# Nanobody design against the nucleoid-associated protein KDB45_05370

Target, KDB45_05370 from Mycobacteriaceae (possibly one domain of it): MQPGTPPGDPGHLGTFGQQVPPQGIQDLQAALAKAAQMQQALVEAQRKIAETEATGQAGGGLVQATLNGNGQVVSVRIDPQVVDPNDVETLQDLVVGALQDAAQNMRETVKAILGPVAAASGRPLPES

Starting binder, a 118-residue nanobody: EVQLVESGGGLVQPGGSLRLSCAASGYTSSLKQMGWYRQAPGKGREFVAAIFRSDLTVYADSVKGRFTISRDNSKNTVYLQMNSLRAEDTAVYYCAAGSTFSSRYDYWGQGTQVTVSS

In silico complex, binder last:
Amino acid sequence: MQPGTPPGDPGHLGTFGQQVPPQGIQDLQAALAKAAQMQQALVEAQRKIAETEATGQAGGGLVQATLNGNGQVVSVRIDPQVVDPNDVETLQDLVVGALQDAAQNMRETVKAILGPVAAASGRPLPES
Amino acid sequence: EVQLVESGGGLVQPGGSLRLSCAASGYTSSLKQMGWYRQAPGKGREFVAAIFRSDLTVYADSVKGRFTISRDNSKNTVYLQMNSLRAEDTAVYYCAAGSTFSSRYDYWGQGTQVTVSS
Repeated sequence: MQPGTPPGDPGHLGTFGQQVPPQGIQDLQAALAKAAQMQQALVEAQRKIAETEATGQAGGGLVQATLNGNGQVVSVRIDPQVVDPNDVETLQDLVVGALQDAAQNMRETVKAILGPVAAASGRPLPES
Repeated sequence: EVQLVESGGGLVQPGGSLRLSCAASGYTSSLKQMGWYRQAPGKGREFVAAIFRSDLTVYADSVKGRFTISRDNSKNTVYLQMNSLRAEDTAVYYCAAGSTFSSRYDYWGQGTQVTVSS
């Protein structure tokens, strides 16, 4: 096993005179600053997503479902107008429809939150 | 592909009645629901009524008891009978249809104007 860490650069231990950094060091500092900016933008976007809820609807809004930014089902609200003991299958389909609409709304909200981050990095938004 | 064509809109006095029709054509066997939405000037689109393939009908609270949605499957046509019309019912009425049960409808008509005015 080789010793892996000789001091290659002067440390930031505070005793050296000021110098114009070599060109390679300036390029590295610029790359690190850009990476930090991108990391900060991503952390902010992740925080916004975690704080987000999305509601979906079916049956003209008489069935509603709410998801959070973690993909968990937070609530389902059902108006008695859509409840018919002789047609449970339509109610089940309405609940699924509301959940699917909520998932789509969440996907759209996430894309909107990530749009500024992708623009700042020069990368396109994810497709799905 | 499904096309929806609304008809039956017009000018009517408060307390009057109108019957809207929505004729569906194309691949209508895939439809799970059809319904009506309306949009007054400067407002968002508002749910009015829907009918599902099971014949279950649902209504917005603002129209319940005054409006009736029905279907004639032999003509692929959905109707909205509007009674006891009020000034606030003035809007463009849109027929909508979906191949799922979500309120994210796949097909929309061009709309028909309903005006309730003295």

The site includes a glycine-rich target loop, G59 to G61, flanked by strand residues Q57, A58 and L62. Beside it lie Q81, V82, D87 and a helical face running from T90 to E108. The nanobody approaches mainly with CDR2 and CDR3. Residues are numbered sequentially along each chain, without an antibody numbering scheme.

All structures and binding effects here are computed, and none has been tested experimentally. Each variant is built on the best design so far, called the incumbent, and compared with it. Mutations always refer to the binder.

## 1. F101K and S102Y

With F101K and S102Y, the binder is predicted to hold the target less firmly, and the starting design stays. In CDR3, F101 rests on target D93 and L94, and S102 lies against target G97. The variant has no reliable pose. Lysine may suit the leucine poorly, or tyrosine may crowd the helix.

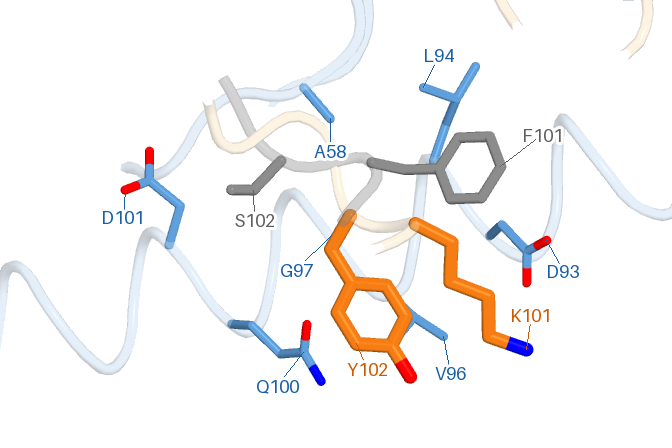
F101K and S102Y laid onto the earlier pose near target D93, L94 and G97, with old side chains gray, new ones orange and target residues blue. In every panel, a dashed line is a polar contact in that particular model; the text counts only contacts that most of the models share.

## 2. S54N and S103Q

For the S54N and S103Q variant, the modeled interface binds worse, so neither is kept. S54 in CDR2 hydrogen-bonds to target D87 and T90, while S103 in CDR3 bonds to the backbone of target Q57, A58 and G60. Both replacements are polar but longer, which could misplace these bonds. The model cannot place the variant with confidence.

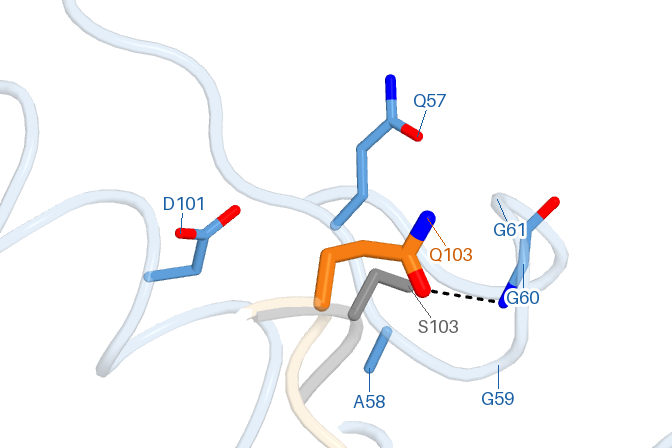
S103Q beside target Q57 to G61 and D101.

## 3. S54I and S102G

Per the model, S54I with S102G probably lowers affinity, and the incumbent stands. Isoleucine has no hydroxyl to offer target D87 and T90. Glycine removes the side chain next to target G97 and may loosen CDR3. With no dependable pose, either explanation remains possible.

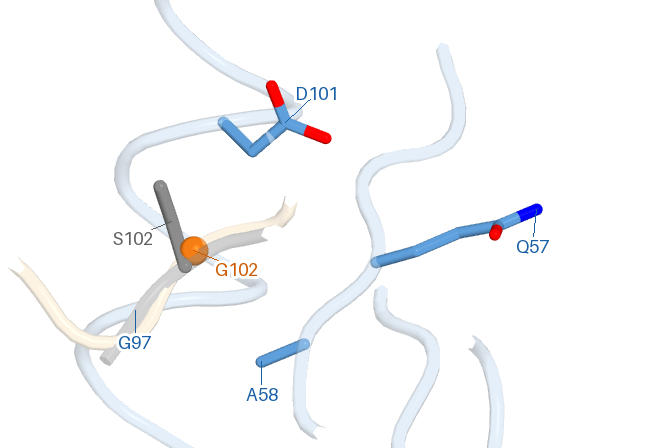
S102G near target A58, G97 and D101.

## 4. S54N and F101Y

With S54N and F101Y, the binder is expected to grip less firmly, and both are dropped. Asparagine again replaces the serine that bonds to target D87 and T90, and tyrosine adds a hydroxyl to the ring lying on target D93 and L94. These modest changes leave the docking uncertain. S54N has now been in two losses, though never alone.

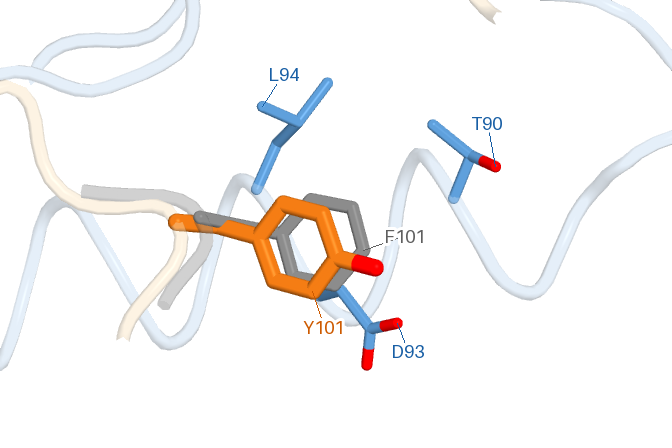
F101Y near target T90, D93 and L94.

## 5. Y59V and R104V

For the Y59V and R104V variant, predicted binding is far worse, and the starting design remains. Y59 in CDR2 bonds to target Q81 through its backbone. R104 in CDR3 forms salt bridges with target D101 and E108, leans on Q104 and hydrogen-bonds to N105. No credible pose emerges. Valine lacks arginine's reach and charge, making R104V the likelier cause.

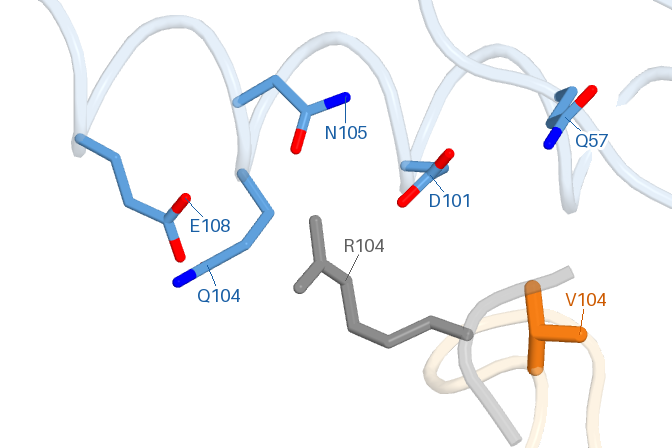
R104V facing target D101, Q104, N105 and E108.

## 6. R53N and S103D

Per the model, R53N with S103D probably boosts affinity, and this variant becomes the incumbent. Position 53 in CDR2 has no steady target contact before or after. D103 keeps the backbone pairing with target Q57, now nestles against A58 and G60 as well, and hydrogen-bonds to the backbone of G59, G60 and G61.

A glycine-rich loop exposes backbone NH groups that can cradle a carboxylate, much as such loops cradle phosphates. That plausibly explains the gain, although R53N may contribute indirectly.

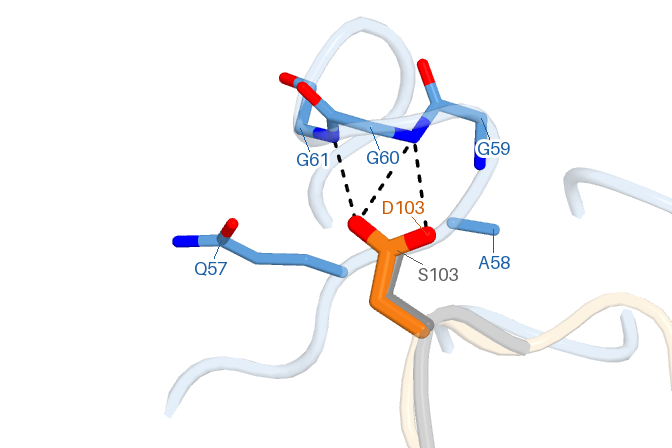
S103D at the target segment from Q57 to G61.

## 7. F101V and D103A

With F101V and D103A, the modeled hold on the target is less firm, so the incumbent stays. V101 still touches target D93 and L94 and adds a backbone hydrogen bond to G59. A103 retains its contacts with target Q57 but loses those with A58 and the glycine loop. The new bond apparently cannot make up for the missing carboxylate.

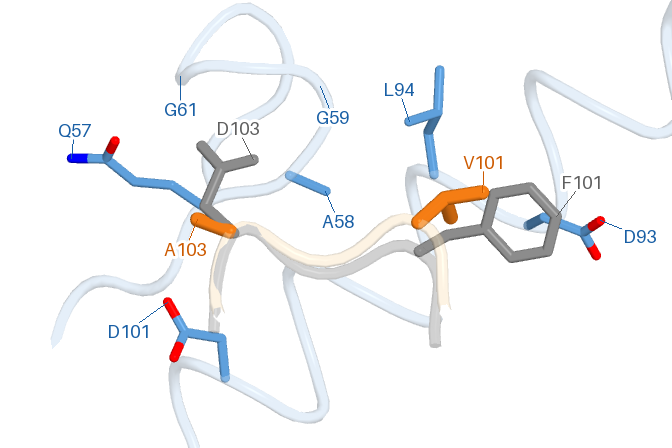
D103A and F101V near target Q57, G59, G61, D93 and L94.

## 8. F52L and V58Q

For the F52L and V58Q variant, the computed interface binds worse, and the pair is discarded. Both sit in CDR2. L52 keeps the phenylalanine's contact with target L94 and adds G59 and L62, while Q58 stays on target L62 and trades G59 for G60.

Binder F101 gains a backbone bond to target G59, but S54 loses its bonds to target D87 and T90, and Y59 its bond to Q81. The new packing seems to shift CDR2 away from its polar partners.

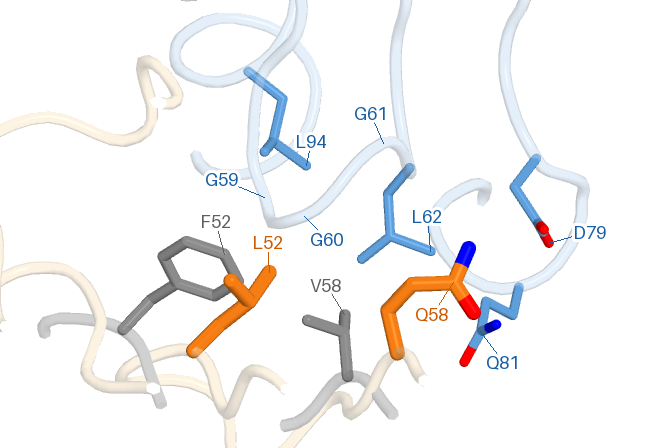
V58Q and F52L among target G59, G60, L62, Q81 and L94.

## 9. Y59L and D103N

Per the model, Y59L with D103N probably lowers affinity, leaving the incumbent in place. L59 preserves the backbone bond to target Q81. N103 keeps most of the aspartate's contacts and adds a hydrogen bond to target Q57, but loses the one to G61. Since the two residues are nearly the same shape, the loop may prefer a charged group in which both oxygens accept hydrogen bonds.

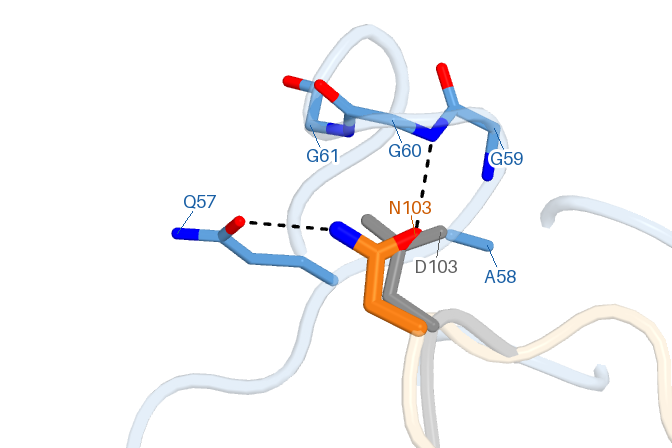
D103N beside target Q57, A58, G59, G60 and G61.

## 10. F101V and D103H

With F101V and D103H, the binder is predicted to hold the target far less firmly, and neither is adopted. Its position on the target becomes uncertain. Variant 7 has the same valine for target D93 and L94 and still docks, so the further loss traces to histidine in place of alanine. The ring is probably too bulky for the glycine loop.

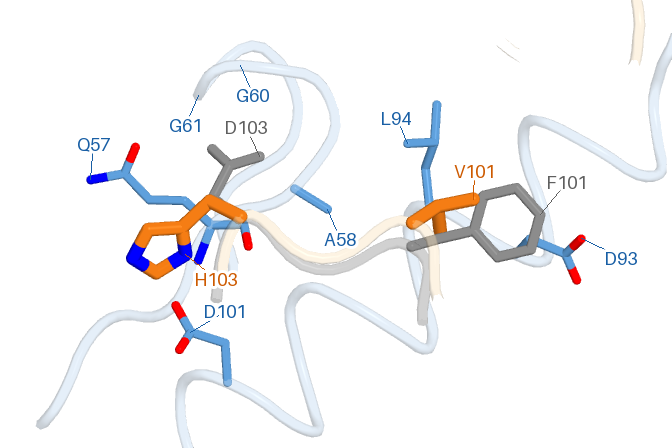
D103H and F101V near target G60, G61, D93 and L94.

## 11. Y59A and D103K

For the Y59A and D103K variant, modeled binding is far worse, and the incumbent holds. Alanine could in principle keep the backbone bond to target Q81, though it removes much of the binder's own packing. Lysine brings a long, positive side chain to a loop that appears to favor an acceptor. No trustworthy pose is available to separate the effects.

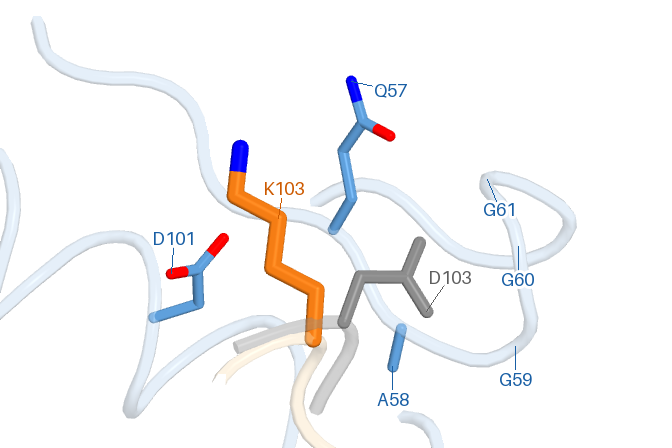
D103K near target Q57 to G61 and D101.

## 12. S54Y and D103F

Per the model, S54Y with D103F probably lowers affinity sharply, so both are set aside. Aromatic rings replace two small polar residues, one bonding to target D87 and T90 and the other to the glycine loop. The complex has no well-defined arrangement, consistent with crowding and lost hydrogen bonds at either spot.

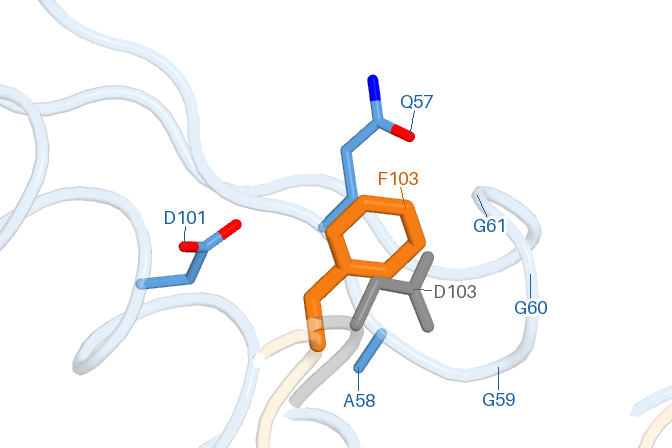
D103F laid onto the earlier pose beside target Q57 to G61 and D101.

## 13. Y59L and F101L

With Y59L and F101L, the binder is expected to hold the target more firmly, and both carry forward. L59 gives up the bond to target Q81 and has no steady contact. L101 keeps the packing on target D93 and L94 and adds a backbone bond to G59, while K32 in CDR1 gains a salt bridge to target D93.

Leucine may let CDR3 settle closer while still covering target L94. The credit stays shared, since neither mutation is tried alone.

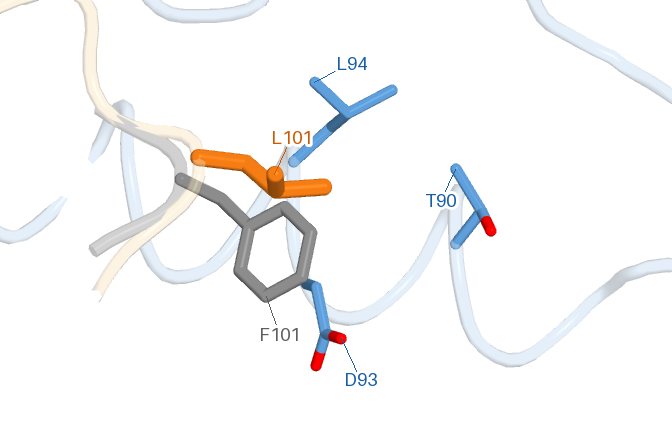
F101L near target T90, D93 and L94.

## 14. L101F and D103Y

For the L101F and D103Y variant, the predicted interface binds far worse, and variant 13 remains the incumbent. No convincing pose is found. L101F merely restores a residue that earlier sat well on target D93 and L94, so suspicion falls on tyrosine, which puts another large ring in place of the loop-binding carboxylate.

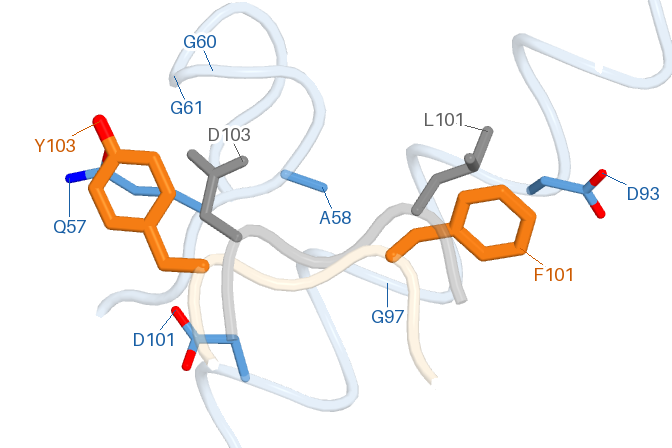
D103Y and L101F near target Q57, G60, G61, D93 and G97.

## 15. F52N and S102R

Per the model, F52N with S102R probably cuts affinity steeply, and the pair is rejected. In the incumbent, F52 covers target G59, T90 and L94, a surface that a small polar asparagine would cover poorly. Arginine may not fit where serine meets target G97. These remain inferences, as the variant does not dock reliably.

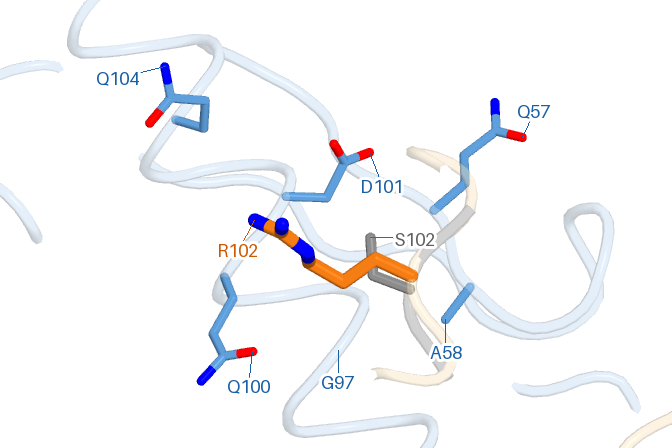
S102R near target G97, Q100, D101 and Q104.

## 16. S102F and D103G

With S102F and D103G, the computed grip is far weaker, and the incumbent is unchanged. Phenylalanine adds bulk at the close approach to target G97, while glycine removes the side chain that engages the target loop. Adjacent CDR3 contacts are disturbed together, and the model settles on no clear pose.

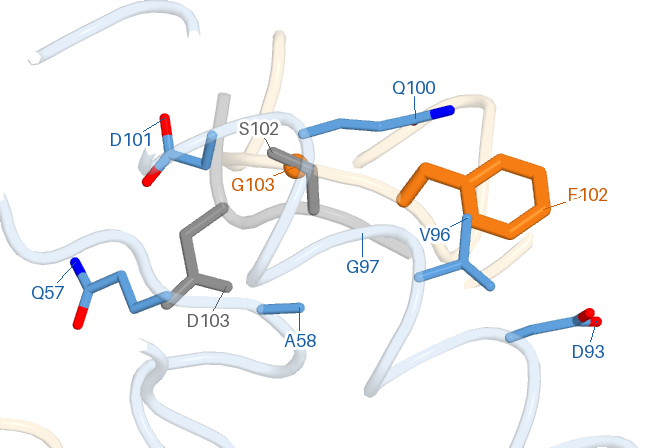
D103G and S102F near target Q57, A58, G97 and D101.

## 17. S29F and L56Q

For the S29F and L56Q variant, the modeled interface binds better, and it becomes the incumbent. Position 29 in CDR1 makes no steady target contact with either residue. In CDR2, L56 only grazes target T90, whereas Q56 brushes Q81, V82, D87 and T90. Binder L101 loses its backbone bond to target G59. Glutamine may suit this largely polar rim, but the contacts do not clearly explain the gain.

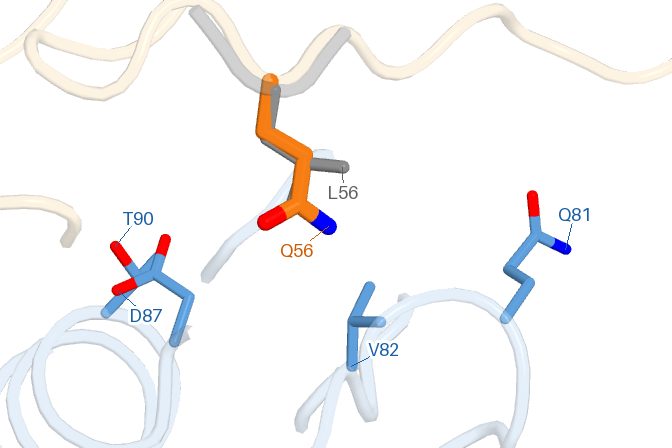
L56Q beside target Q81, V82, D87 and T90.

## The final design

Variant 17 is the best overall: EVQLVESGGGLVQPGGSLRLSCAASGYTFSLKQMGWYRQAPGKGREFVAAIFNSDQTVLADSVKGRFTISRDNSKNTVYLQMNSLRAEDTAVYYCAAGSTLSDRYDYWGQGTQVTVSS

It carries S29F, R53N, L56Q, Y59L, F101L and S103D. Its predicted binding is far better than that of the starting design, with moderate confidence in the modeled interface.

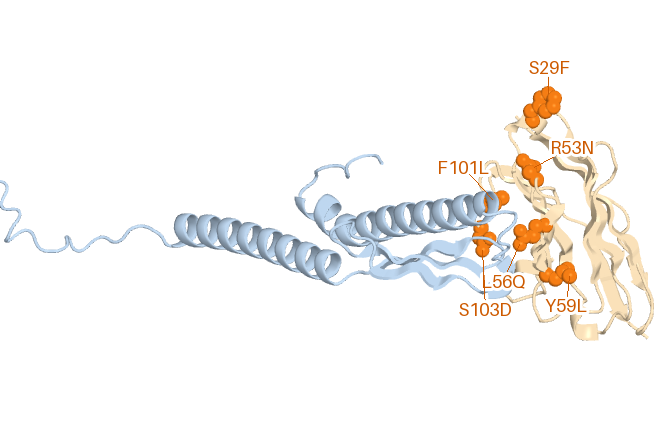
The final complex, with the target pale blue, the binder pale orange and side chains that differ from the start as orange spheres.

## What this target wants

The predictions favor aspartate at binder position 103, paired with the backbone of target Q57 and hydrogen-bonded to G59, G60 and G61. Along the target helix, they favor a hydrophobic residue at 101, here leucine, on D93 and L94, and serine at 102 against G97. Positive side chains meet the helix's acids, with R104 reaching D101 and E108, and K32 reaching D93.

In CDR2, the favored pattern is F52 on target T90 and L94, S54 bonded to D87, and V58 on L62. From the framework, F47 rests on target G60 and K64 bonds to Q81.

The predictions argue against bulky or positive residues at 103 and against removing its carboxylate. Every variant that replaces F52, S54, S102 or R104 also fares worse. Because mutations always come in pairs, these are best read as positions to preserve first, with each one's individual contribution still uncertain.